Reworking a minibinder against a DUF732 domain-containing protein, round by round

The target is a DUF732 domain-containing protein from Synechococcales, and the sequence used may be only one domain of it. The binder is an 84-residue helical minibinder. In each round, substitutions were made in the incumbent, meaning the best design up to that point. All structures and binding outcomes here are computed by a structure prediction model, not measured.

Target sequence: MRSLRLGLAVVLGLATAFSGSSAIAASALLESVKQNPQVAKSLCAEFRKLNSQGVRSSSPQAIAMVARRQGISPSDAEIVITYVVGLHCPDVR
Starting binder: MSEAFEEFLSKLSSSDSRLLRNLISRKEESGSSSFDEKEEEKIDKYFKIAIDDELKVRKLLAILVYFIETGNKDEFKKQLKEIQ

Modelled complex:
């Protein structure tokens, strides 16, 4: 069963209760990338290189690369990629 | 209000939509918005602006992901103002 009614109110109503180290780890990772634009620039360059080879930044190959480089899980890598691409290199595919 | 957000969701790739849904499902919903009506109106306005430009859609997605993961309301509003 799926709902397409993930309205804006649901997103804006998300609680920010910090309950564990895993939530803190993900937020700390995004803050680290935000504070260090050199990481974002380096990742954007890698994504553009992959794109020239026909490989998307959302691909398993790109996710594995980021996970390895940043020493993070594949799921966290996907989050980092989405953040970096959207803010720093939204032309990347 | 939610109409702009629904259209935003329709602009996402299947992988981006899946990521966003997964992130939302892992967070507890407060039952009421963290933002007042005036703030929500401004936020909806930015969504309406973004859906006309694929690059802005991706920027907005990144800003949403940041907010969902960090809960940083002030930074979320700051980042939204940078969307043109």
């Amino acid at each position: 069963m799926r709902s397409l009614r993930l309205g804006l109110a649901v997103v804006l109503g998300l609680a920010t209760a910090f309950s564990g180290s895993s939530a803190i780890a993900a937020s700390a990772l995004l803050e680290s990338v935000k504070q260090n634009p050199q990481v974002a620039k380096s990742l954007c360059a890698e994504f553009r290189k992959l794109n020239s080879q026909g490989v998307r930044s959302s691909s398993p190959q790109a996710i594995a690369m980021v996970a390895r480089r940043q020493g993070i899980s594949p799921s966290d890598a996907e989050i980092v990629i989405t953040y970096v691409v959207g803010l720093h290199c939204p032309d990347v595919r | 209000m939610s109409e702009a957000f629904e259209e935003f969701l329709s602009k996402l790739s299947s992988s981006d939509s899946r990521l966003l849904r997964n992130l939302i499902s892992r967070k507890e919903e407060s039952g009421s918005s963290s933002f007042d009506e005036k703030e929500e109106e401004k936020i909806d306005k930015y969504f309406k602006i973004a859906i006309d430009d694929e690059l802005k859609v991706r920027k907005l997605l990144a800003i949403l992901v940041y907010f969902i993961e960090t809960g940083n309301k002030d930074e979320f509003k700051k980042q939204l103002k940078e969307i043109q």

The site has three parts. One is a groove between two target helices, around Ala26 to Lys34 and Glu78 to Leu87. Next to it is the C-terminal tail, Pro90 to Arg93. The third is a greasy N-terminal stretch, roughly Leu6 to Phe18. The starting binder lays helix 4 along the groove and tail, while helices 1, 2 and 3 reach towards the N-terminal stretch.

Round 1. The substitutions were glutamate 28 to lysine and glutamate 54 to aspartate. Glu28, on helix 2, only grazed target Leu14, while Glu54, on helix 4, formed a salt bridge with target Arg93. Binding with the pair was predicted to hold at about the same level, so the incumbent stayed. Lys28 still grazed Leu14, but Asp54 had no steady contact, probably because its side chain is shorter. Binder Phe47 also let go of Leu8.

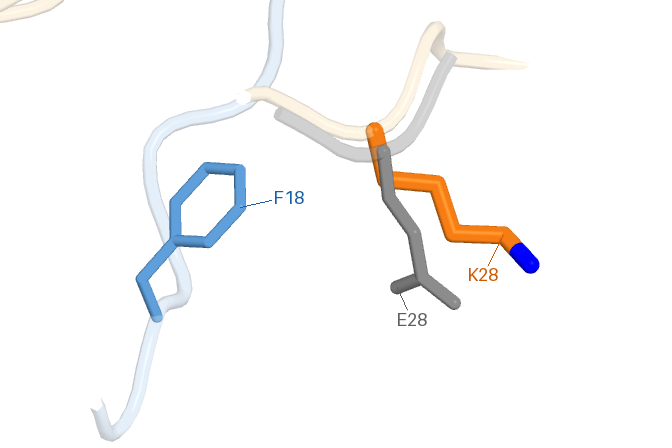
Glutamate 28 to lysine, with the old side chain in gray, the new one in orange and target Phe18 in blue. Each close-up shows one of several predicted models, with close polar atoms joined by dashes; the text counts only contacts that most of the models share.

Round 2. Three substitutions came together: phenylalanine 35 to leucine, arginine 58 to tyrosine and glutamate 75 to aspartate. Phe35 touched target Leu12. Arg58 lay against Pro90 and hydrogen-bonded to the backbone of Pro90 and Val92, with like-charged Arg93 close by. Glu75 had a salt bridge with Lys34. The modelled binder was a hit comparable to the incumbent, which stayed. Leu35 lost its contact, Tyr58 only brushed Gly86, and Asp75 kept the bridge but sat near Glu31. The pose shifted, costing Phe5 its contacts with Gly7, Leu8 and Val11, while Thr70 gained Leu30. Relief from the Arg58–Arg93 repulsion may have offset the lost hydrogen bonds.

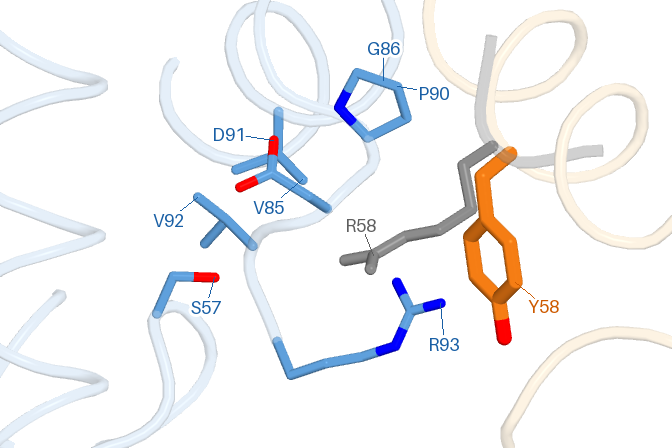
Arginine 58 to tyrosine, near target Val85, Gly86 and Pro90 to Arg93.

Round 3. The substitutions were alanine 62 to glycine and glutamate 69 to valine, both on helix 4. Ala62 sat against target Tyr83, Gly86 and Leu87, and Glu69 against Leu30 and Ile79. After the change, the predicted affinity for the target was higher, and both substitutions were carried forward. Gly62 kept only light contact, but Val69 now touched Ala26, Ser27, Leu30 and Ile79. A greasy side chain probably suits this largely nonpolar pocket better than a charged one, though the pair was not tested apart. Elsewhere, Arg26 gained a hydrogen bond to Ser22, and Glu75 lost its salt bridge with Lys34 while staying in contact.

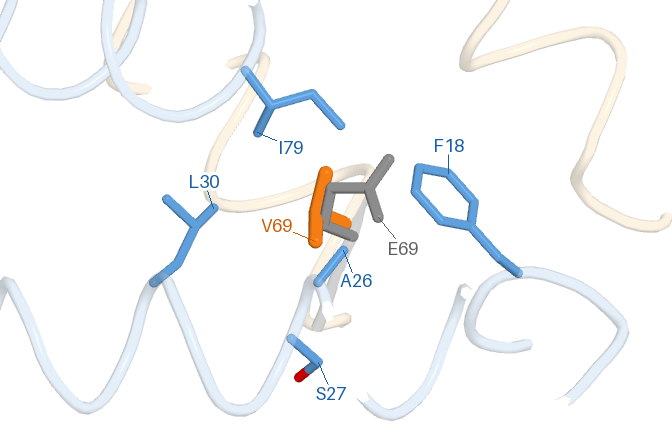
Glutamate 69 to valine, among target Phe18, Ala26, Ser27, Leu30 and Ile79.

Round 4. Isoleucine 43 to tyrosine, phenylalanine 47 to glutamate and glycine 62 to methionine were made together. Ile43 touched target Leu8 and Leu12, Phe47 touched Leu8, and Gly62 lay lightly along Thr82, Tyr83, Gly86 and Leu87. Looking at the trio, the computed binding verdict was strongly unfavorable, and the incumbent stayed. The model no longer offered a pose worth trusting, so there are no new contacts to read. Methionine's bulk where glycine sat close to the target is one plausible cause, but the three cannot be separated.

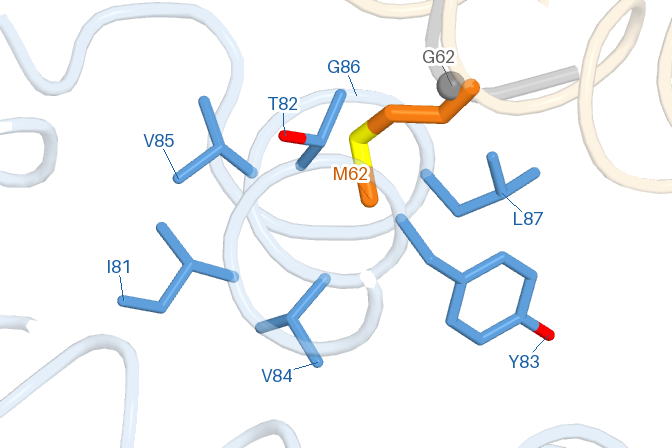
Glycine 62 to methionine, laid onto the earlier design's pose beside target Ile81 to Leu87.

Round 5. The substitutions were glutamate 28 to leucine, glutamate 40 to glutamine and glutamate 75 to aspartate. Glu28 made a backbone-to-backbone hydrogen bond with target Ala15, Glu40 grazed Leu12, and Glu75 touched Lys34. Binding with all three was predicted to hold, and the incumbent stayed. Leu28 and Gln40 had no steady contact. Asp75 regained a salt bridge with Lys34 but came close to Glu31, so attraction and repulsion may roughly cancel. Thr70 gained Glu31, while Ser2 and Phe5 lost contacts around Leu8.

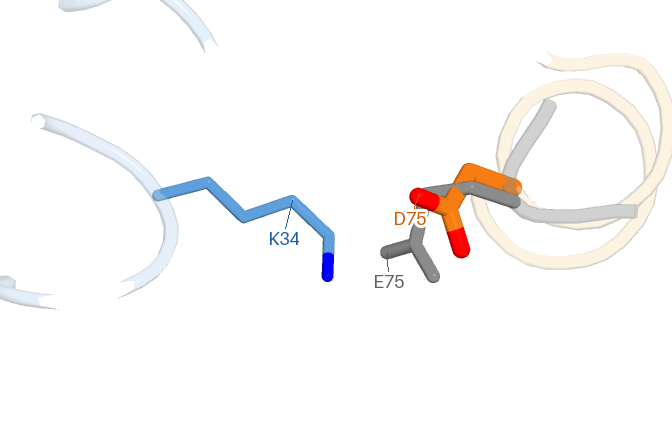
Glutamate 75 to aspartate, facing target Lys34.

Round 6. Aspartate 16 to glutamine and isoleucine 63 to valine were tried. Asp16 had no steady contact, and Ile63, on helix 4, rested on target Leu87. The binder with both was predicted to be about as strong a hit as the incumbent, which stayed. Gln16 also touched nothing and Val63 still met Leu87, likely because one greasy side chain replaced another. Lys27 gained a hydrogen bond to the backbone of Ala15, and Leu55 lost Asp91.

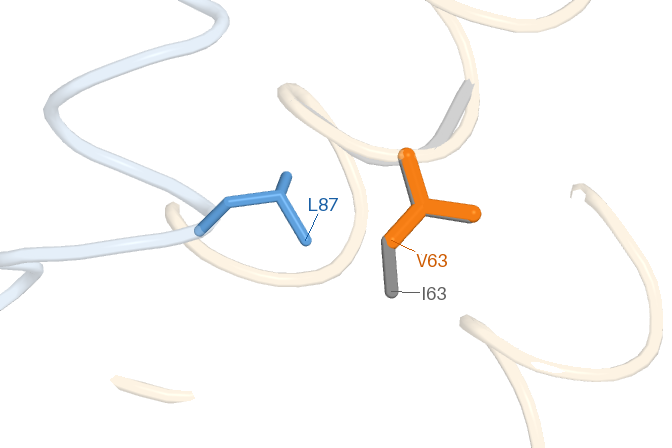
Isoleucine 63 to valine, against target Leu87.

Round 7. The substitutions were lysine 27 to methionine, phenylalanine 47 to glutamine and leucine 55 to alanine. Lys27 touched target Leu14, Thr16 and Phe18, Phe47 touched Leu8, and Leu55 covered Pro90 and Asp91. After these changes the predicted affinity was lower, and the incumbent stayed. Met27 and Gln47 lost their contacts, Ala55 kept only Pro90, and the pose shifted, freeing Ser2 and Phe5 from Leu8. Lost greasy contact probably contributed, but no single substitution can be blamed.

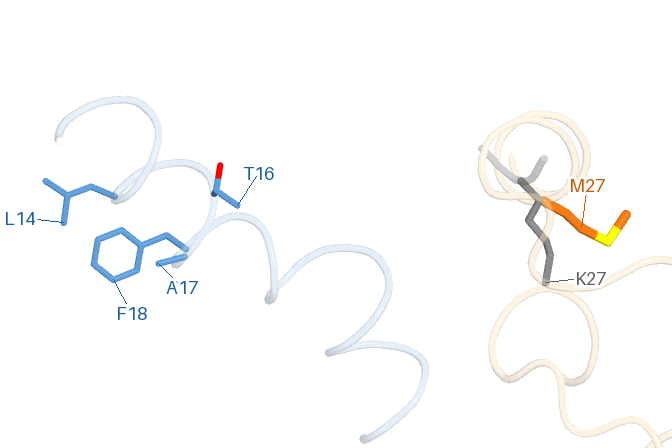
Lysine 27 to methionine, near target Leu14, Thr16, Ala17 and Phe18.

Round 8. Serine 15 to proline, aspartate 16 to glutamine and glycine 71 to aspartate came together. Ser15 grazed target Ser58, while Asp16 and Gly71 had no steady contact. Looking at the trio, the predicted binding verdict was favorable, and all three were carried forward. Pro15 still grazed Ser58, Gln16 still touched nothing, and Asp71 now met Thr16. That new polar contact may have helped, though the trio was never split. Met1 gained Leu8 and the backbone of Ser34 bonded to that of Leu12, while Phe67 lost Leu12.

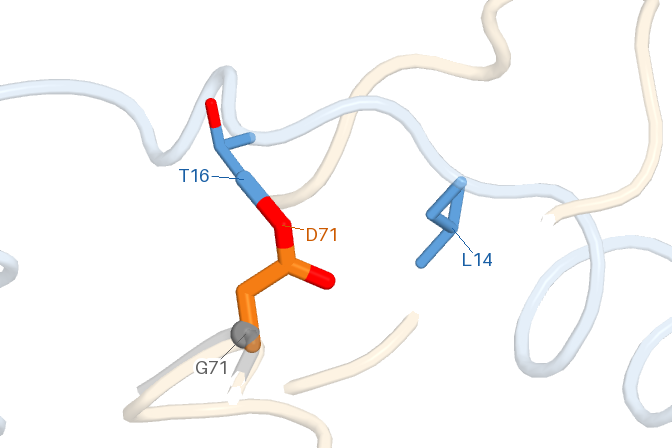
Glycine 71 to aspartate, near target Leu14 and Thr16.

Round 9. The substitutions were phenylalanine 5 to serine, leucine 19 to lysine and phenylalanine 35 to valine. Phe5 touched target Gly7 and Leu8, Leu19 touched Glu78 and Thr82, and Phe35 touched Leu12. Binding with these changes was predicted to worsen greatly, and the incumbent stayed. Lys19 gained a salt bridge with Glu78 and a hydrogen bond to Ser75 but lost Thr82. Ser5 only grazed Leu4, and Val35 touched nothing. The pose shifted, and Met1, Arg26 and Lys27 lost contacts too. The new polar bonds apparently did not repay the lost greasy contact, whichever substitution mattered most.

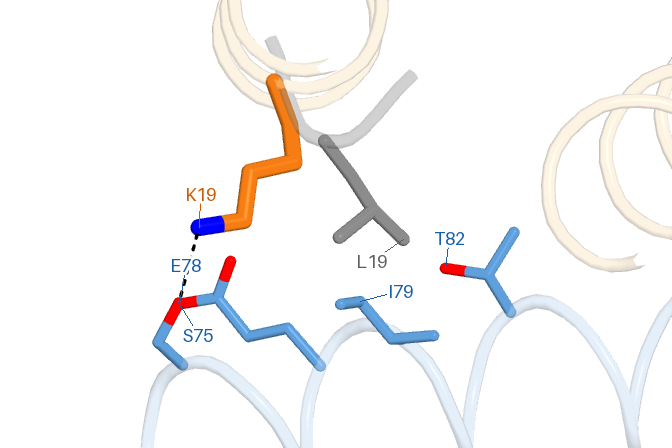
Leucine 19 to lysine, near target Ser75, Glu78, Ile79 and Thr82.

Round 10. Leucine 23 to valine and glutamate 54 to methionine were paired. Leu23, on helix 2, touched target Phe18 and Ile79, and Glu54 sat loosely near Arg93. The binder with both was a weaker predicted hit than the incumbent, which stayed. Val23 kept Ile79 but lost Phe18, plausibly because it is smaller, and Met54 had no steady contact. The pose shifted, and Met1 and Phe5 came away from Leu8.

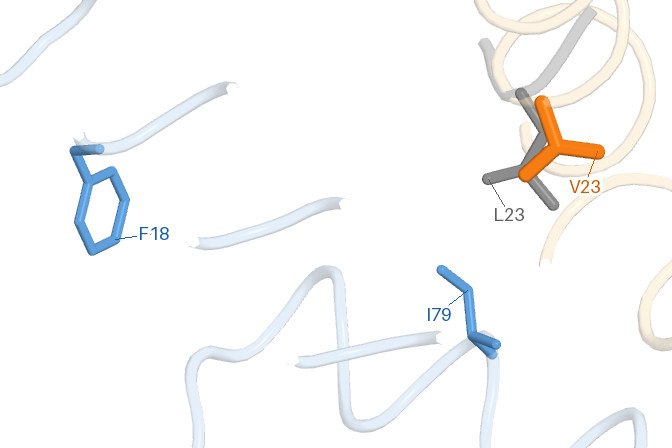
Leucine 23 to valine, facing target Phe18 and Ile79.

Round 11. The substitutions were lysine 27 to aspartate and valine 69 to alanine. Lys27 touched target Leu14 and Phe18, and Val69 filled the pocket of Ala26, Ser27, Leu30 and Ile79. After the change, the predicted affinity was far lower, and the incumbent stayed. Asp27 touched nothing, and Ala69 only skimmed Ser27 and Leu30, probably being too small to fill the space. The pose shifted as well, so the share owed to each substitution is unknown.

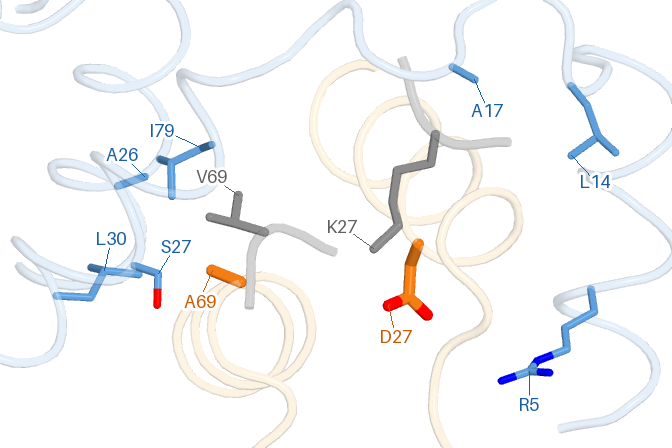
Valine 69 to alanine and lysine 27 to aspartate, with target Arg5, Leu14, Ala17, Ala26, Ser27, Leu30 and Ile79.

Round 12. Arginine 26 to aspartate and glutamate 29 to leucine were tried on helix 2. Arg26 lay against target Phe18 and Glu29 against Val10. Looking at the pair, the predicted verdict was neutral, and the incumbent stayed. Asp26 still touched Phe18, Leu29 moved to Leu14, and Phe67 gained Leu12. Charge at position 26 may matter little beside an uncharged phenylalanine.

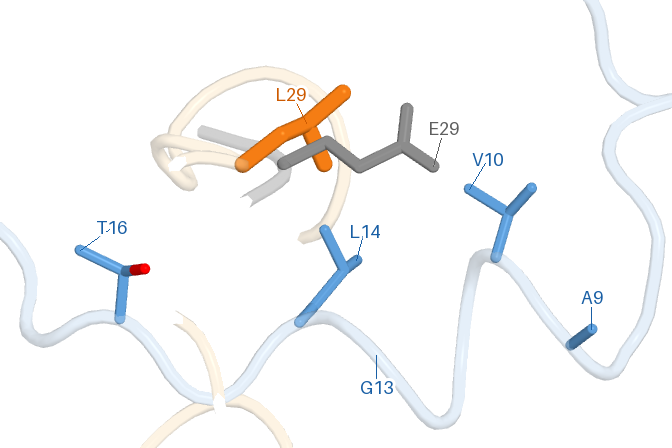
Glutamate 29 to leucine, near target Ala9, Val10, Gly13, Leu14 and Thr16.

Round 13. The substitutions were serine 33 to glycine and glutamate 75 to arginine. Ser33 grazed target Leu12 and Gly13, and Glu75 touched Lys34. Binding with the pair was predicted to worsen, and the incumbent stayed. Gly33 touched nothing, and Arg75 faced Lys34 with the same charge, a likely penalty. Met1, Ser34 and Thr70 each lost a contact as well.

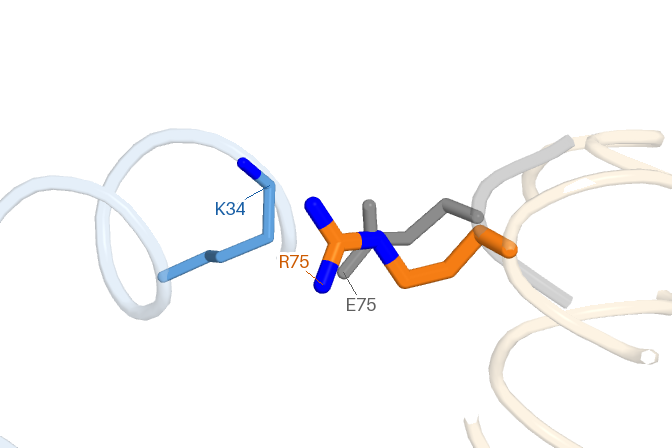
Glutamate 75 to arginine, facing target Lys34.

Round 14. Glutamate 6 to lysine, glutamate 29 to alanine and serine 33 to lysine came together. Glu6 grazed target Leu4, Arg5 and Leu6, Glu29 touched Val10, and Ser33 grazed Leu12 and Gly13. The binder was modelled as a hit comparable to the incumbent, which stayed. All three new residues lacked steady contact, and Met1, Phe5 and Ser34 lost some too. These contacts with the N-terminal stretch may have been worth little.

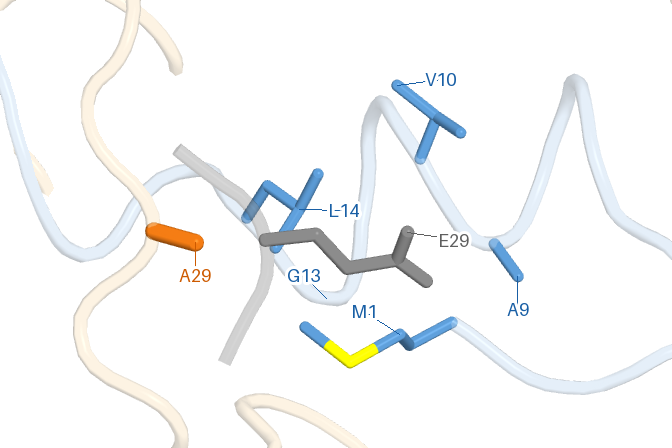
Glutamate 29 to alanine, near target Met1, Ala9, Val10, Gly13 and Leu14.

Round 15. The substitutions were glutamate 7 to lysine, lysine 11 to arginine and serine 34 to valine. Glu7 and Lys11 had no steady contact. Ser34 hydrogen-bonded to the backbone of target Leu12 through both its backbone and its side chain. After the change the predicted affinity was higher, and all three were carried forward. None of the new residues touched the target steadily, the pose shifted, and Met1 and Phe5 let go of Leu8. The contacts do not explain the gain.

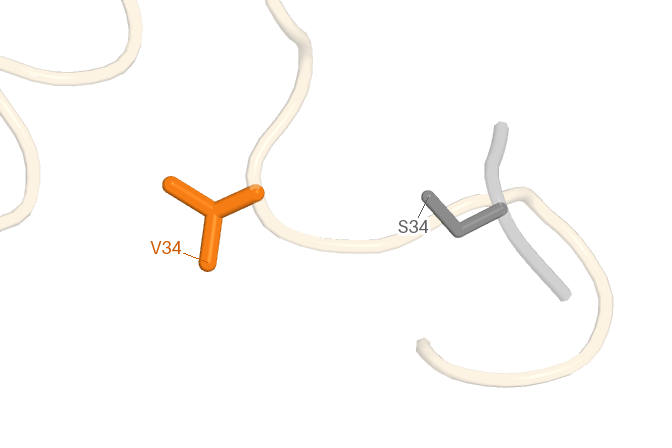
Serine 34 to valine, with the old binder laid onto the new pose and no target residue close enough to be drawn.

Round 16. Aspartate 52 to glutamate joined isoleucine 63 to valine. Asp52 had no steady contact, and Ile63 again rested on target Leu87. Looking at the pair, the computed verdict was neutral, and the incumbent stayed. Glu52 touched nothing and Val63 kept Leu87, as might be expected of two such conservative changes.

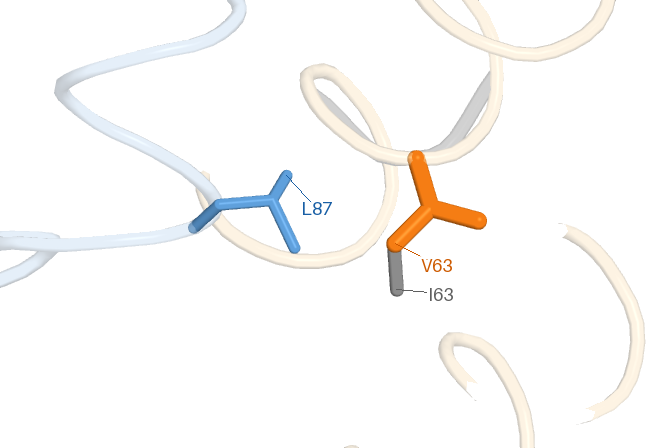
Isoleucine 63 to valine in the later incumbent, against target Leu87.

Round 17. The substitutions were valine 69 to threonine and glutamate 75 to lysine. Val69 touched target Ala26, Ser27, Leu30 and Ile79, and Glu75 touched Lys34. Binding with both was predicted to worsen greatly, and the incumbent stayed. Thr69 kept only Leu30, and Lys75 sat against like-charged Lys34. Arg58 lost Val85 and Tyr66 lost Lys34. A more polar side chain in the pocket and repulsion at Lys34 could both contribute.

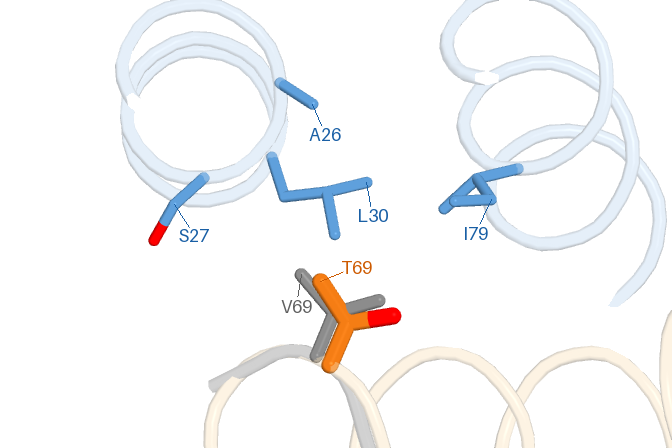
Valine 69 to threonine, among target Ala26, Ser27, Leu30 and Ile79.

Round 18. Leucine 55 to glutamine and valine 65 to isoleucine were tried on helix 4. Leu55 touched target Pro90, and Val65 touched Ile79 and Thr82. The binder was predicted to be about as strong a hit as the incumbent, which stayed. Gln55 held Pro90 and added Asp91, while Ile65 kept only Thr82, so gain and loss may have balanced. Arg58 also came up against Arg93.

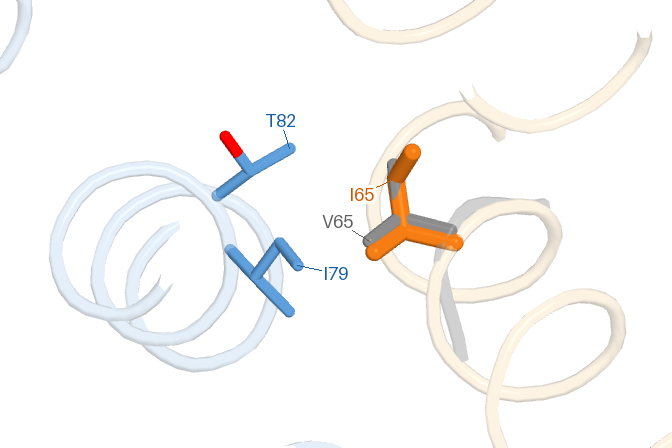
Valine 65 to isoleucine, near target Ile79 and Thr82.

Round 19. The substitutions were glutamate 54 to arginine, arginine 58 to valine and glutamate 75 to aspartate. Glu54 had a salt bridge with target Arg93. Arg58 touched Val85, Pro90 and Val92 and hydrogen-bonded to the backbone of Pro90 and Val92. Glu75 touched Lys34. After the change the predicted affinity was about the same, and the incumbent stayed. Arg54 lay against like-charged Arg93, and Val58 kept Val85 and Pro90. Asp75 bridged to Lys34 while close to Glu31, to which Asn72 now hydrogen-bonded. The new polar contacts may have compensated for those lost at the tail.

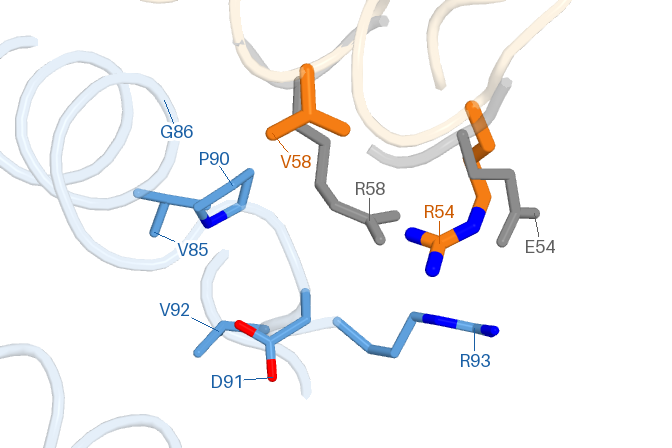
Arginine 58 to valine and glutamate 54 to arginine, near target Val85, Gly86 and Pro90 to Arg93.

The best design overall was therefore the incumbent from round 15, predicted to bind far better than the start. It carries glutamate 7 to lysine, lysine 11 to arginine, serine 15 to proline, aspartate 16 to glutamine, serine 34 to valine, alanine 62 to glycine, glutamate 69 to valine and glycine 71 to aspartate.

Final binder: MSEAFEKFLSRLSSPQSRLLRNLISRKEESGSSVFDEKEEEKIDKYFKIAIDDELKVRKLLGILVYFIVTDNKDEFKKQLKEIQ

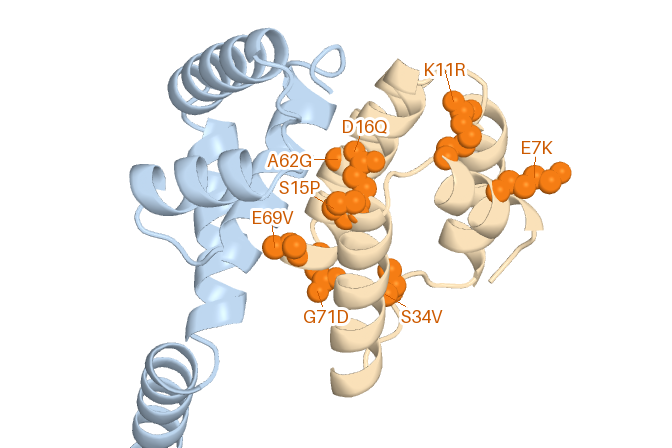
The whole final complex, with the target in pale blue, the binder in pale orange and the side chains that differ from the start as orange spheres.

What this target wants, as far as the predictions go, is a greasy helix 4 in the groove. They favor valine at 69, among Ala26, Ser27, Leu30 and Ile79. Glutamate was there before an improvement, and alanine and threonine each appeared in a much weaker design, though always with other changes. Position 63 needs only a greasy side chain against Leu87, since isoleucine and valine scored alike. Valine or isoleucine serves at 65. Leu19 and Leu23 on helix 2 support the groove from Glu78 to Thr82, and changing them coincided with losses, again in company. Tyr66 also spans Leu30, Lys34 and Tyr83 and hydrogen-bonds to Glu31, but it was never varied.

Near Lys34, the predictions favor an acid at 75. Aspartate matched glutamate, while arginine and lysine appeared only in weaker designs. The tail is more forgiving: Arg58 could become tyrosine or valine, and Glu54 aspartate or arginine, without a clear predicted cost. At 55, glutamine was tolerated, while alanine came with a loss. Contacts with the N-terminal stretch look dispensable in part, since the final design keeps none of them among its main contacts. The things to avoid are small or polar side chains at 69, positive charge at 75 and, more tentatively, bulk at 62.